Fitting an antibody to a bacterial iron-sulfur protein

This site, on a bacterial (2Fe-2S)-binding protein, poses a problem of mixed chemistry. Acidic helical residues lie alongside loops bearing arginines and hydrophobic side chains, so a binder must cope with both charges and with greasy surface. All structures and binding outcomes here are computed, not measured.

The target: MRTYTVEVEGFEPFAIDEGAKLALAIERAGIDISHRCGGNARCTTCRVAFLSKEPPMGAKEHDCLEEDGVLGEFRLSCQIRADRDMRVRVLMRASEQGWDPGVELEP

The starting antibody Fv: VH: QVQLVQSGAEVKKPGASVKVSCKASGYTFTKSAMHWVRQAPGQGLEWIGKIKPKRGTTHFNQKFEDRATLTVDRSTSTVYMELSSLRSEDTAVYYCAKFESRSKRYWGQGTTVTVSS VL: DIQMTQSPSSLSASVGDRVTITCRTSGNIYNELAWYQQKPGKAPKLLIYNANKLADAVPSRFSGSGSGTDYTLTISSLQPEDFATYYCQHYLFVIWTFGGGTKVEIK

The predicted pose of the binder on its target:
């Protein structure tokens, strides 16, 4: 199983398996990323900013961001499957909001 | 030039349904969500929900989820909002609206719906 | 969902006055806040987006400020055409929630 390194700004780096969902890996690393719609590309709370080269954007993520007028402003970590080392900033932490992270993410 | 043109005024009895149309032009219809907002006389703005025309995906204000339906006809670039089980408090002006970007908004002219016995 | 409280509900002012209107939210909305002006019989007009950015063709006497849960619209020198109702709106989660409105009337 090939692995990559994820670094979330302000946290210790962790490993992610190839093809694993970025949002879920961030949560499993103990980081309180928001995912209010459960990772369905509807709410945009799983926002990350890339500090490294961005992976390709899939059609579902692209259409969601475009249709809601925010294309190019951030990426949706719930729509990113690991294919490289990544450095990101989590833009919406549940603890900073005073709410729970949201609907359970699926693999 | 983006335009949102809505259907005309409606008068309905309690318990009926109303279907308001919003015809879009001047942009690629499937690339932008369409929102619906209402405003009762002398009251504030109230978001009803949105539809993403490409796949027909909807999201509603919980208050309206059981009574509101949003649909699209892609061949005519038209969104429809249907509200069922009407009550007198549903009397309002109903608007369709869209984001172009965070910096731009477009609104239809509004459709007055009057619910009276 | 994040609640919005707009105050005051109405105010009376004279031409030339400085007017401030506030909008408070039940959780952080990350500056995803707009201010609108509405005149009777008309659709709302966008004044401010992303908390503090002036929309196209809006006079510079309008400004937005604040962050987190507290936001303010300021009209630095009220003009006759500024007597209207003003609304804040958040668009966090790519849904729309409006404040209750503030009617600005001639003193």
């Amino acid at each position: 199983m090939r692995t990559y390194t994820v670094e979330v700004e302000g946290f210790e780096p962790f490993a992610i398996d190839e093809g694993a969902k970025l949002a879920l890996a961030i949560e499993r690393a103990g980081i309180d990323i928001s995912h209010r719609c459960g990772g369905n590309a509807r709410c945009t709370t799983c926002r990350v900013a890339f500090l490294s080269k961005e992976p390709p954007m899939g059609a579902k993520e692209h259409d969601c961001l475009e249709e809601d007028g925010v294309l190019g402003e951030f990426r949706l970590s719930c729509q990113i499957r690991a294919d490289r080392d990544m450095r990101v900033r989590v833009l919406m932490r549940a603890s900073e909001q005073g709410w729970d992270p949201g609907v359970e993410l699926e693999p | 030039q983006v335009q949102l043109v809505q259907s005309g005024a409606e008068v309905k009895k309690p318990g009926a349904s109303v279907k308001v149309s919003c015809k879009a032009s001047g942009y690629t219809f499937t690339k932008s969500a369409m929102h619906w907002v209402r405003q009762a006389p002398g009251q504030g703005l109230e978001w009803i929900g949105k539809i993403k025309p490409k796949r027909g995906t909807t999201h509603f204000n919980q208050k309206f989820e059981d009574r509101a339906t949003l649909t699209v006809d892609r061949s005519t670039s038209t969104v429809y909002m249907e509200l069922s089980s009407l009550r007198s408090e549903d009397t309002a002006v109903y608007y369709c609206a869209k984001f172009e970007s965070r910096s731009k908004r477009y609104w239809g002219q509004g459709t007055t719906v009057t619910v009276s016995s | 969902d994040i609640q919005m409280t707009q105050s005051p509900s109405s105010l009376s002012a004279s031409v030339g006055d400085r007017v401030t209107i506030t909008c408070r939210t039940s959780g952080n909305i990350y500056n995803e806040l707009a201010w609108y002006q509405q005149k009777p019989g008309k659709a709302p007009k966008l004044l401010i987006y992303n908390a503090n950015k002036l929309a196209d063709a809006v006079p510079s006497r309008f400004s937005g400020s604040g962050s987190g849960t507290d936001y303010t619209l300021t009209i630095s020198s009220l003009q006759p055409e500024d007597f209207a109702t003003y609304y804040c709106q958040h668009y966090l989660f790519v849904i729309w929630t409006f404040g209750g409105g503030t009617k600005v009337e001639i003193k």

H: and L: mark the antibody's heavy and light chains, each numbered sequentially, and target residues carry no prefix. Each round makes replacements in the template, the best design so far.

Round 1 tries H:A33L in CDR-H1, where the alanine forms a backbone-to-backbone hydrogen bond with E67. The model predicts a large loss of affinity. No reliable bound arrangement emerges, perhaps because leucine is too bulky for such a close approach.

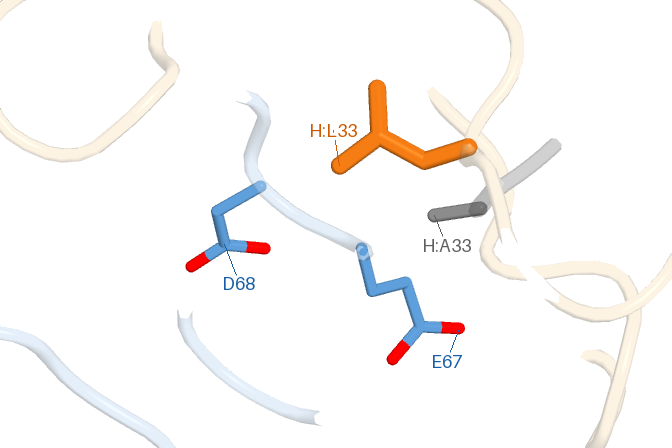
H:A33L near E67 and D68, with the old side chain gray, the new one orange and target residues blue. In every panel, a dashed line is a polar contact in that particular model; the text counts only contacts that most of the models share.

Round 2 makes L:N28H in CDR-L1, where the asparagine's backbone hydrogen-bonds to Q97. The predicted effect on target engagement is negligible, and the template stays. Histidine keeps the bond, as suits a main-chain interaction.

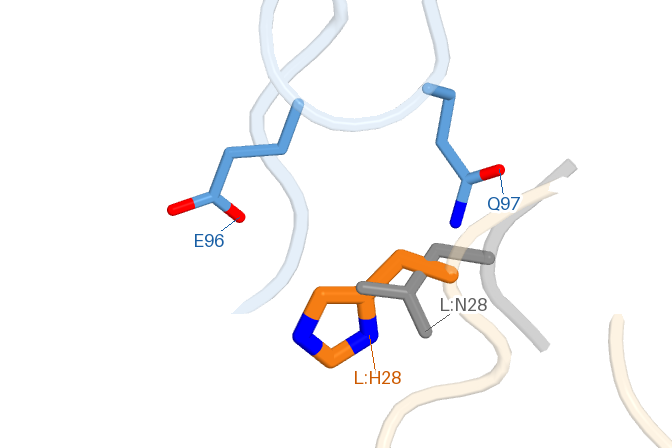
L:N28H beside E96 and Q97.

Round 3 combines L:N28Q with L:Y30F. The asparagine bonds to Q97, while the tyrosine rests against M92 and Q97 and hydrogen-bonds to E96. No real effect on affinity is expected, so neither is kept. Glutamine retains the backbone bond and leans on Q97, while phenylalanine preserves the packing but loses the E96 bond. That bond may matter little, unless the changes cancel.

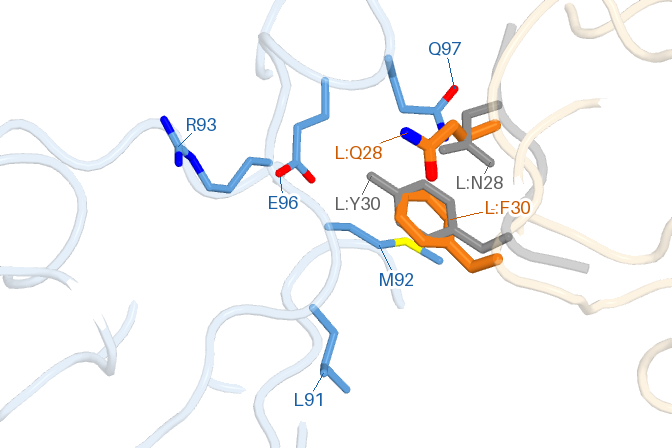
L:N28Q and L:Y30F with M92, E96 and Q97.

Round 4 pairs H:K52R in CDR-H2 with L:Y30Q. The lysine touches E67 and forms a salt bridge with D68, and the tyrosine contacts M92, E96 and Q97. Next to the template, this variant is predicted to bind better, and both replacements carry forward. Arginine's broad guanidinium group keeps the bridge and adds a hydrogen bond to the R42 backbone, while the side chain nestles against R42, C64 and E67. Glutamine trades the ring's contacts for a bond to the L91 backbone. This round alone cannot divide the credit.

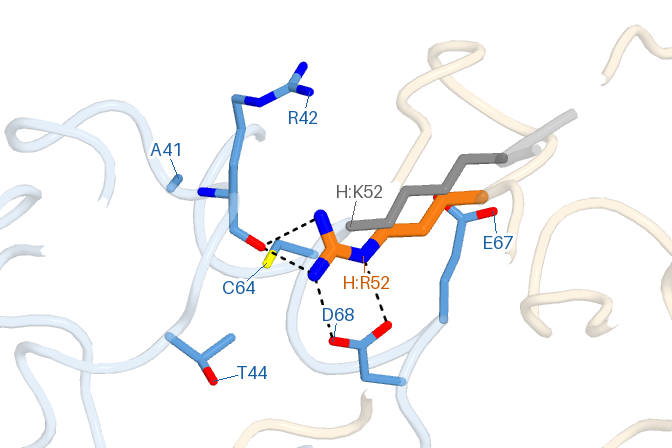
H:K52R among R42, C64, E67 and D68.

Round 5 brings L:F93W to CDR-L3, where phenylalanine lies against T45, M92 and W99. The variant is predicted to bind more strongly, and it becomes the template. Tryptophan gives up M92 but reaches R36 and C43, and the neighboring L:L92 gains a backbone hydrogen bond to R47. The larger ring probably covers this patch more fully.

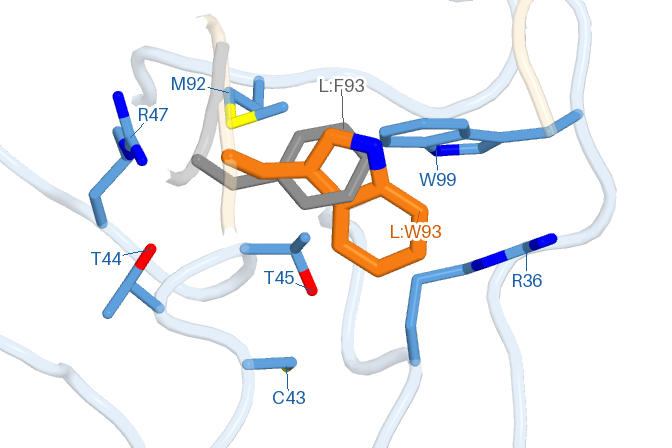
L:F93W with R36, C43, T45, M92 and W99.

Round 6 tests L:L92N, replacing a leucine that contacts M92 and bonds through its backbone to R47. In the model, this binder falls far short of the template. Asparagine only grazes either residue, suggesting that a short polar group is a poor partner for the methionine.

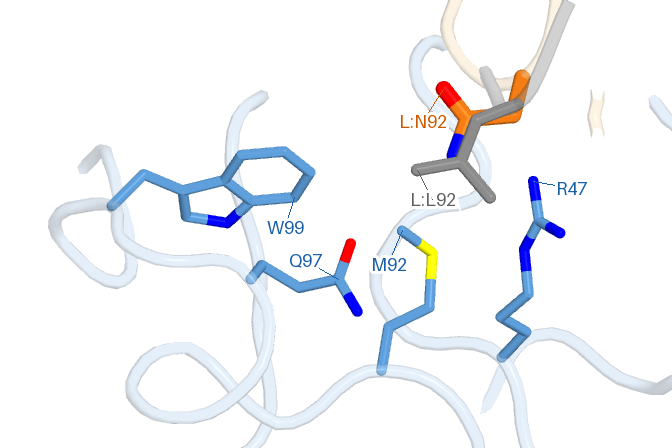
L:L92N near R47 and M92.

Round 7 makes H:K50Y, at a CDR-H2 lysine salt-bridged to D68. A large drop in affinity is predicted. Tyrosine finds a hydrogen bond to the R42 backbone, but this neutral contact apparently cannot replace the charge pair.

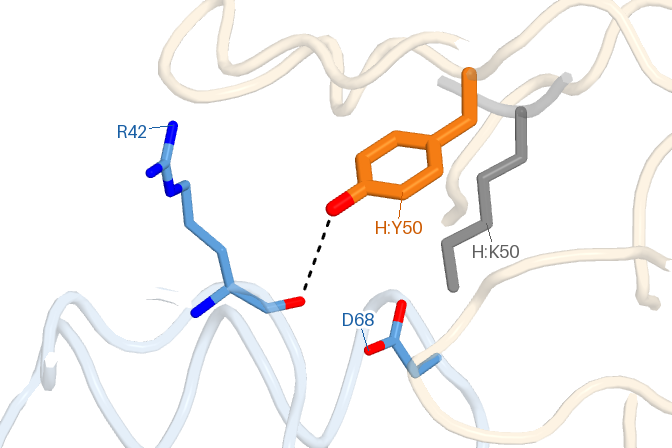
H:K50Y with R42 and D68.

Round 8 combines H:R52H and H:H59L. Both original residues touch R42 and bond to its backbone, and the arginine also engages C64, E67 and D68. Computed target engagement is reduced. The new histidine still meets C64 and E67, but offers D68 a hydrogen bond instead of a salt bridge and misses R42, which the leucine merely brushes. Either change could be responsible.

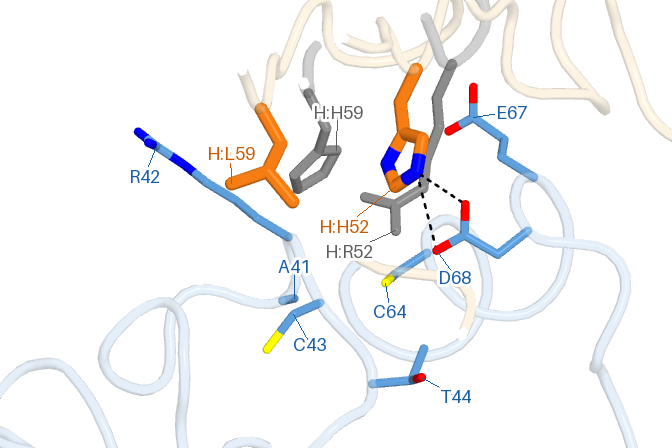
H:R52H and H:H59L around R42, C64, E67 and D68.

Round 9 tries H:R52K, returning to lysine where arginine spans R42, C64, E67 and D68. The expected effect on affinity is strongly detrimental. Lysine keeps the D68 bridge and E67 contact but loses R42 and C64. With this position isolated, arginine's reach and hydrogen bonding appear to matter beyond its charge.

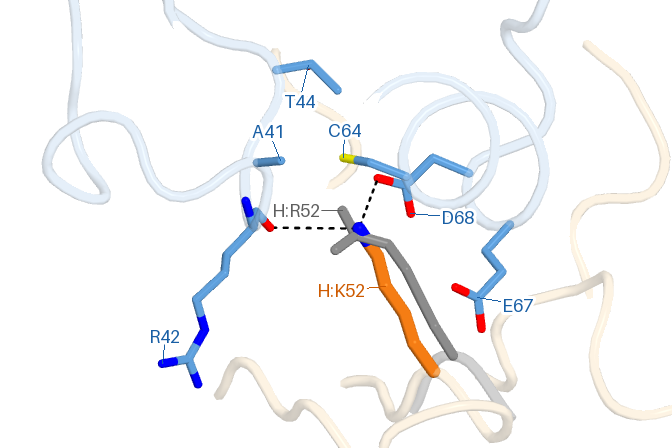
H:R52K with R42, C64, E67 and D68.

Round 10 introduces H:S32E at a CDR-H1 serine that just skims E67. The variant is predicted to bind far worse than the template. Glutamate makes hardly any contact either, and backbone bonds to R42 and R47 disappear elsewhere. Repulsion from the acidic helix is a plausible cause.

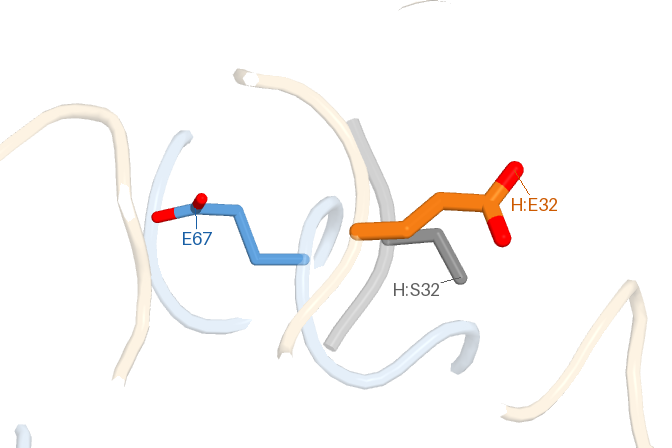
H:S32E beside E67.

Round 11 joins H:K54L with L:G27Q. The lysine lies against D63, forms a salt bridge with it and bonds through its backbone to E67, while the glycine scarcely meets E96 and Q97. Weaker binding is the prediction. Leucine retains everything but the bridge, and glutamine reaches W99. The lost charge pair is a likely culprit, though neither replacement is tested alone.

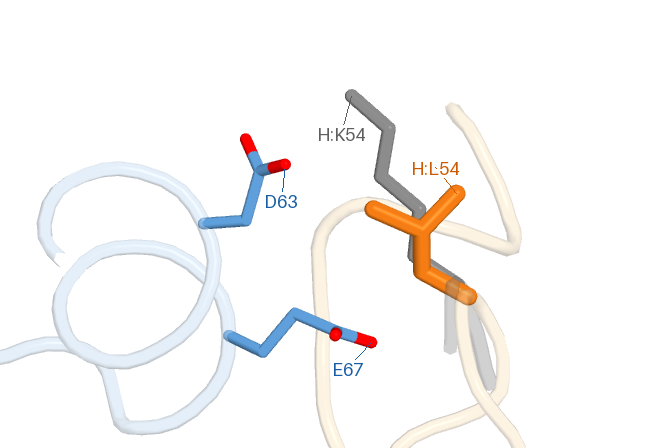
H:K54L with D63 and E67.

Round 12 makes L:Q30Y, restoring tyrosine where glutamine bonds to the L91 backbone. This binder is expected to underperform the template. Tyrosine hydrogen-bonds to E96 and Q97 and touches Q97, but leaves L91. The backbone bond seems the more useful, so glutamine probably contributed in round 4 too.

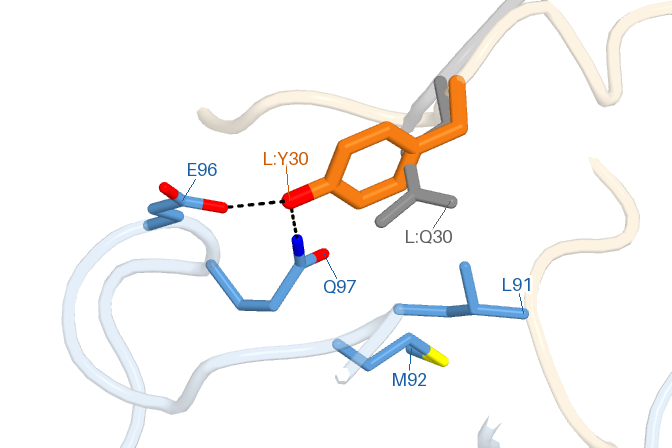
L:Q30Y among L91, E96 and Q97.

Round 13 tries H:T57E, at a CDR-H2 threonine resting against R42. The model predicts a gain in affinity, and the replacement enters the template. Glutamate only brushes A41 and R42, so its contacts do not explain the result. Longer-range attraction to R42 may help, as may a backbone bond regained between L:N28 and Q97.

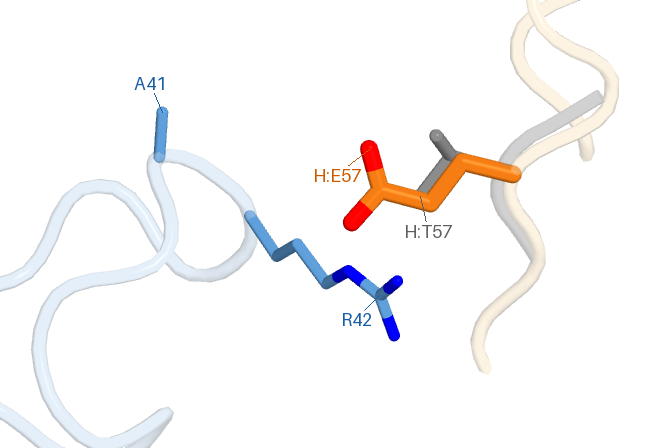
H:T57E near A41 and R42.

Round 14 pairs H:S32G with L:L92M. The serine lightly touches E67, and the leucine contacts M92 and bonds to R47. Predicted engagement falls, and both are discarded. Glycine stays at the margin of E66 and E67, while methionine keeps leucine's interactions and adds W99. L:N28 loses its Q97 bond, but the contacts give no clear reason to blame either replacement.

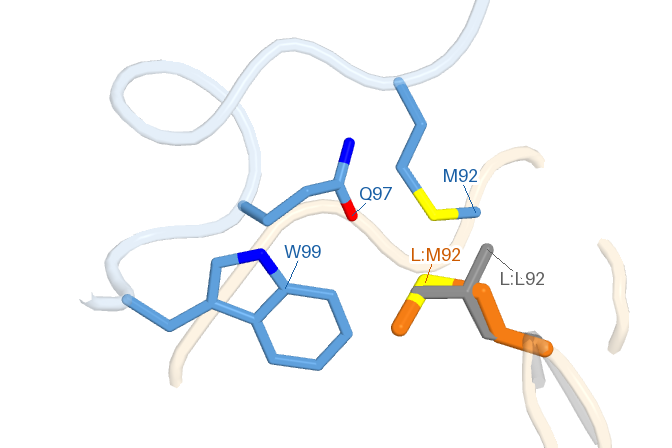
L:L92M with M92, Q97 and W99.

Round 15 tests L:W93L, where tryptophan covers R36, C43, T45 and W99. The expected effect on affinity is detrimental. Leucine touches T45, M92 and W99, much as phenylalanine did, and the L:L92 bond to R47 disappears. Both smaller residues miss R36 and C43 in these comparisons, which points to the value of tryptophan's breadth.

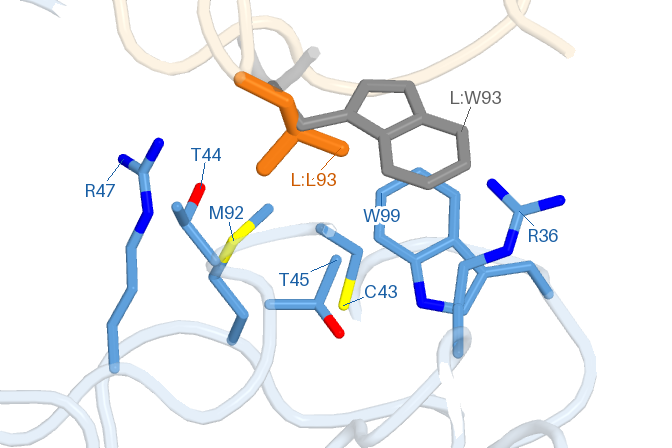
L:W93L with R36, C43, T45, M92 and W99.

The best design overall comes from round 13. It carries H:K52R, H:T57E, L:Y30Q and L:F93W, has a confidently modelled interface, and is predicted to bind far better than the start.

Its sequence: VH: QVQLVQSGAEVKKPGASVKVSCKASGYTFTKSAMHWVRQAPGQGLEWIGKIRPKRGETHFNQKFEDRATLTVDRSTSTVYMELSSLRSEDTAVYYCAKFESRSKRYWGQGTTVTVSS VL: DIQMTQSPSSLSASVGDRVTITCRTSGNIQNELAWYQQKPGKAPKLLIYNANKLADAVPSRFSGSGSGTDYTLTISSLQPEDFATYYCQHYLWVIWTFGGGTKVEIK

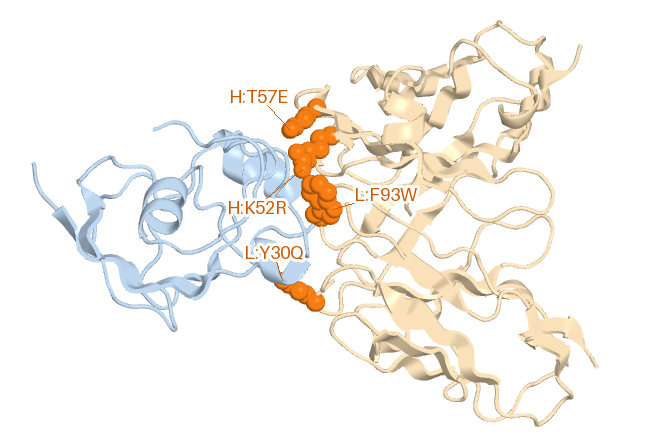
The final complex, with the target pale blue, the binder pale orange and the changed side chains as orange spheres.

For this target, the predictions favor a positive CDR-H2 facing the acidic stretch: H:K50 and H:R52 at D68, and H:K54 and H:R55 at D63. Position H:52 wants arginine, which also reaches the R42 backbone, and glutamate suits H:57 for less certain reasons. On the light chain, they favor broad tryptophan at L:93, hydrophobic leucine at L:92 against M92, and glutamine at L:30 for the L91 backbone, while L:28 is more forgiving. They argue against bulk at H:33, negative charge at H:32, a short polar residue at L:92, a smaller side chain at L:93, and giving up the salt bridges to D68.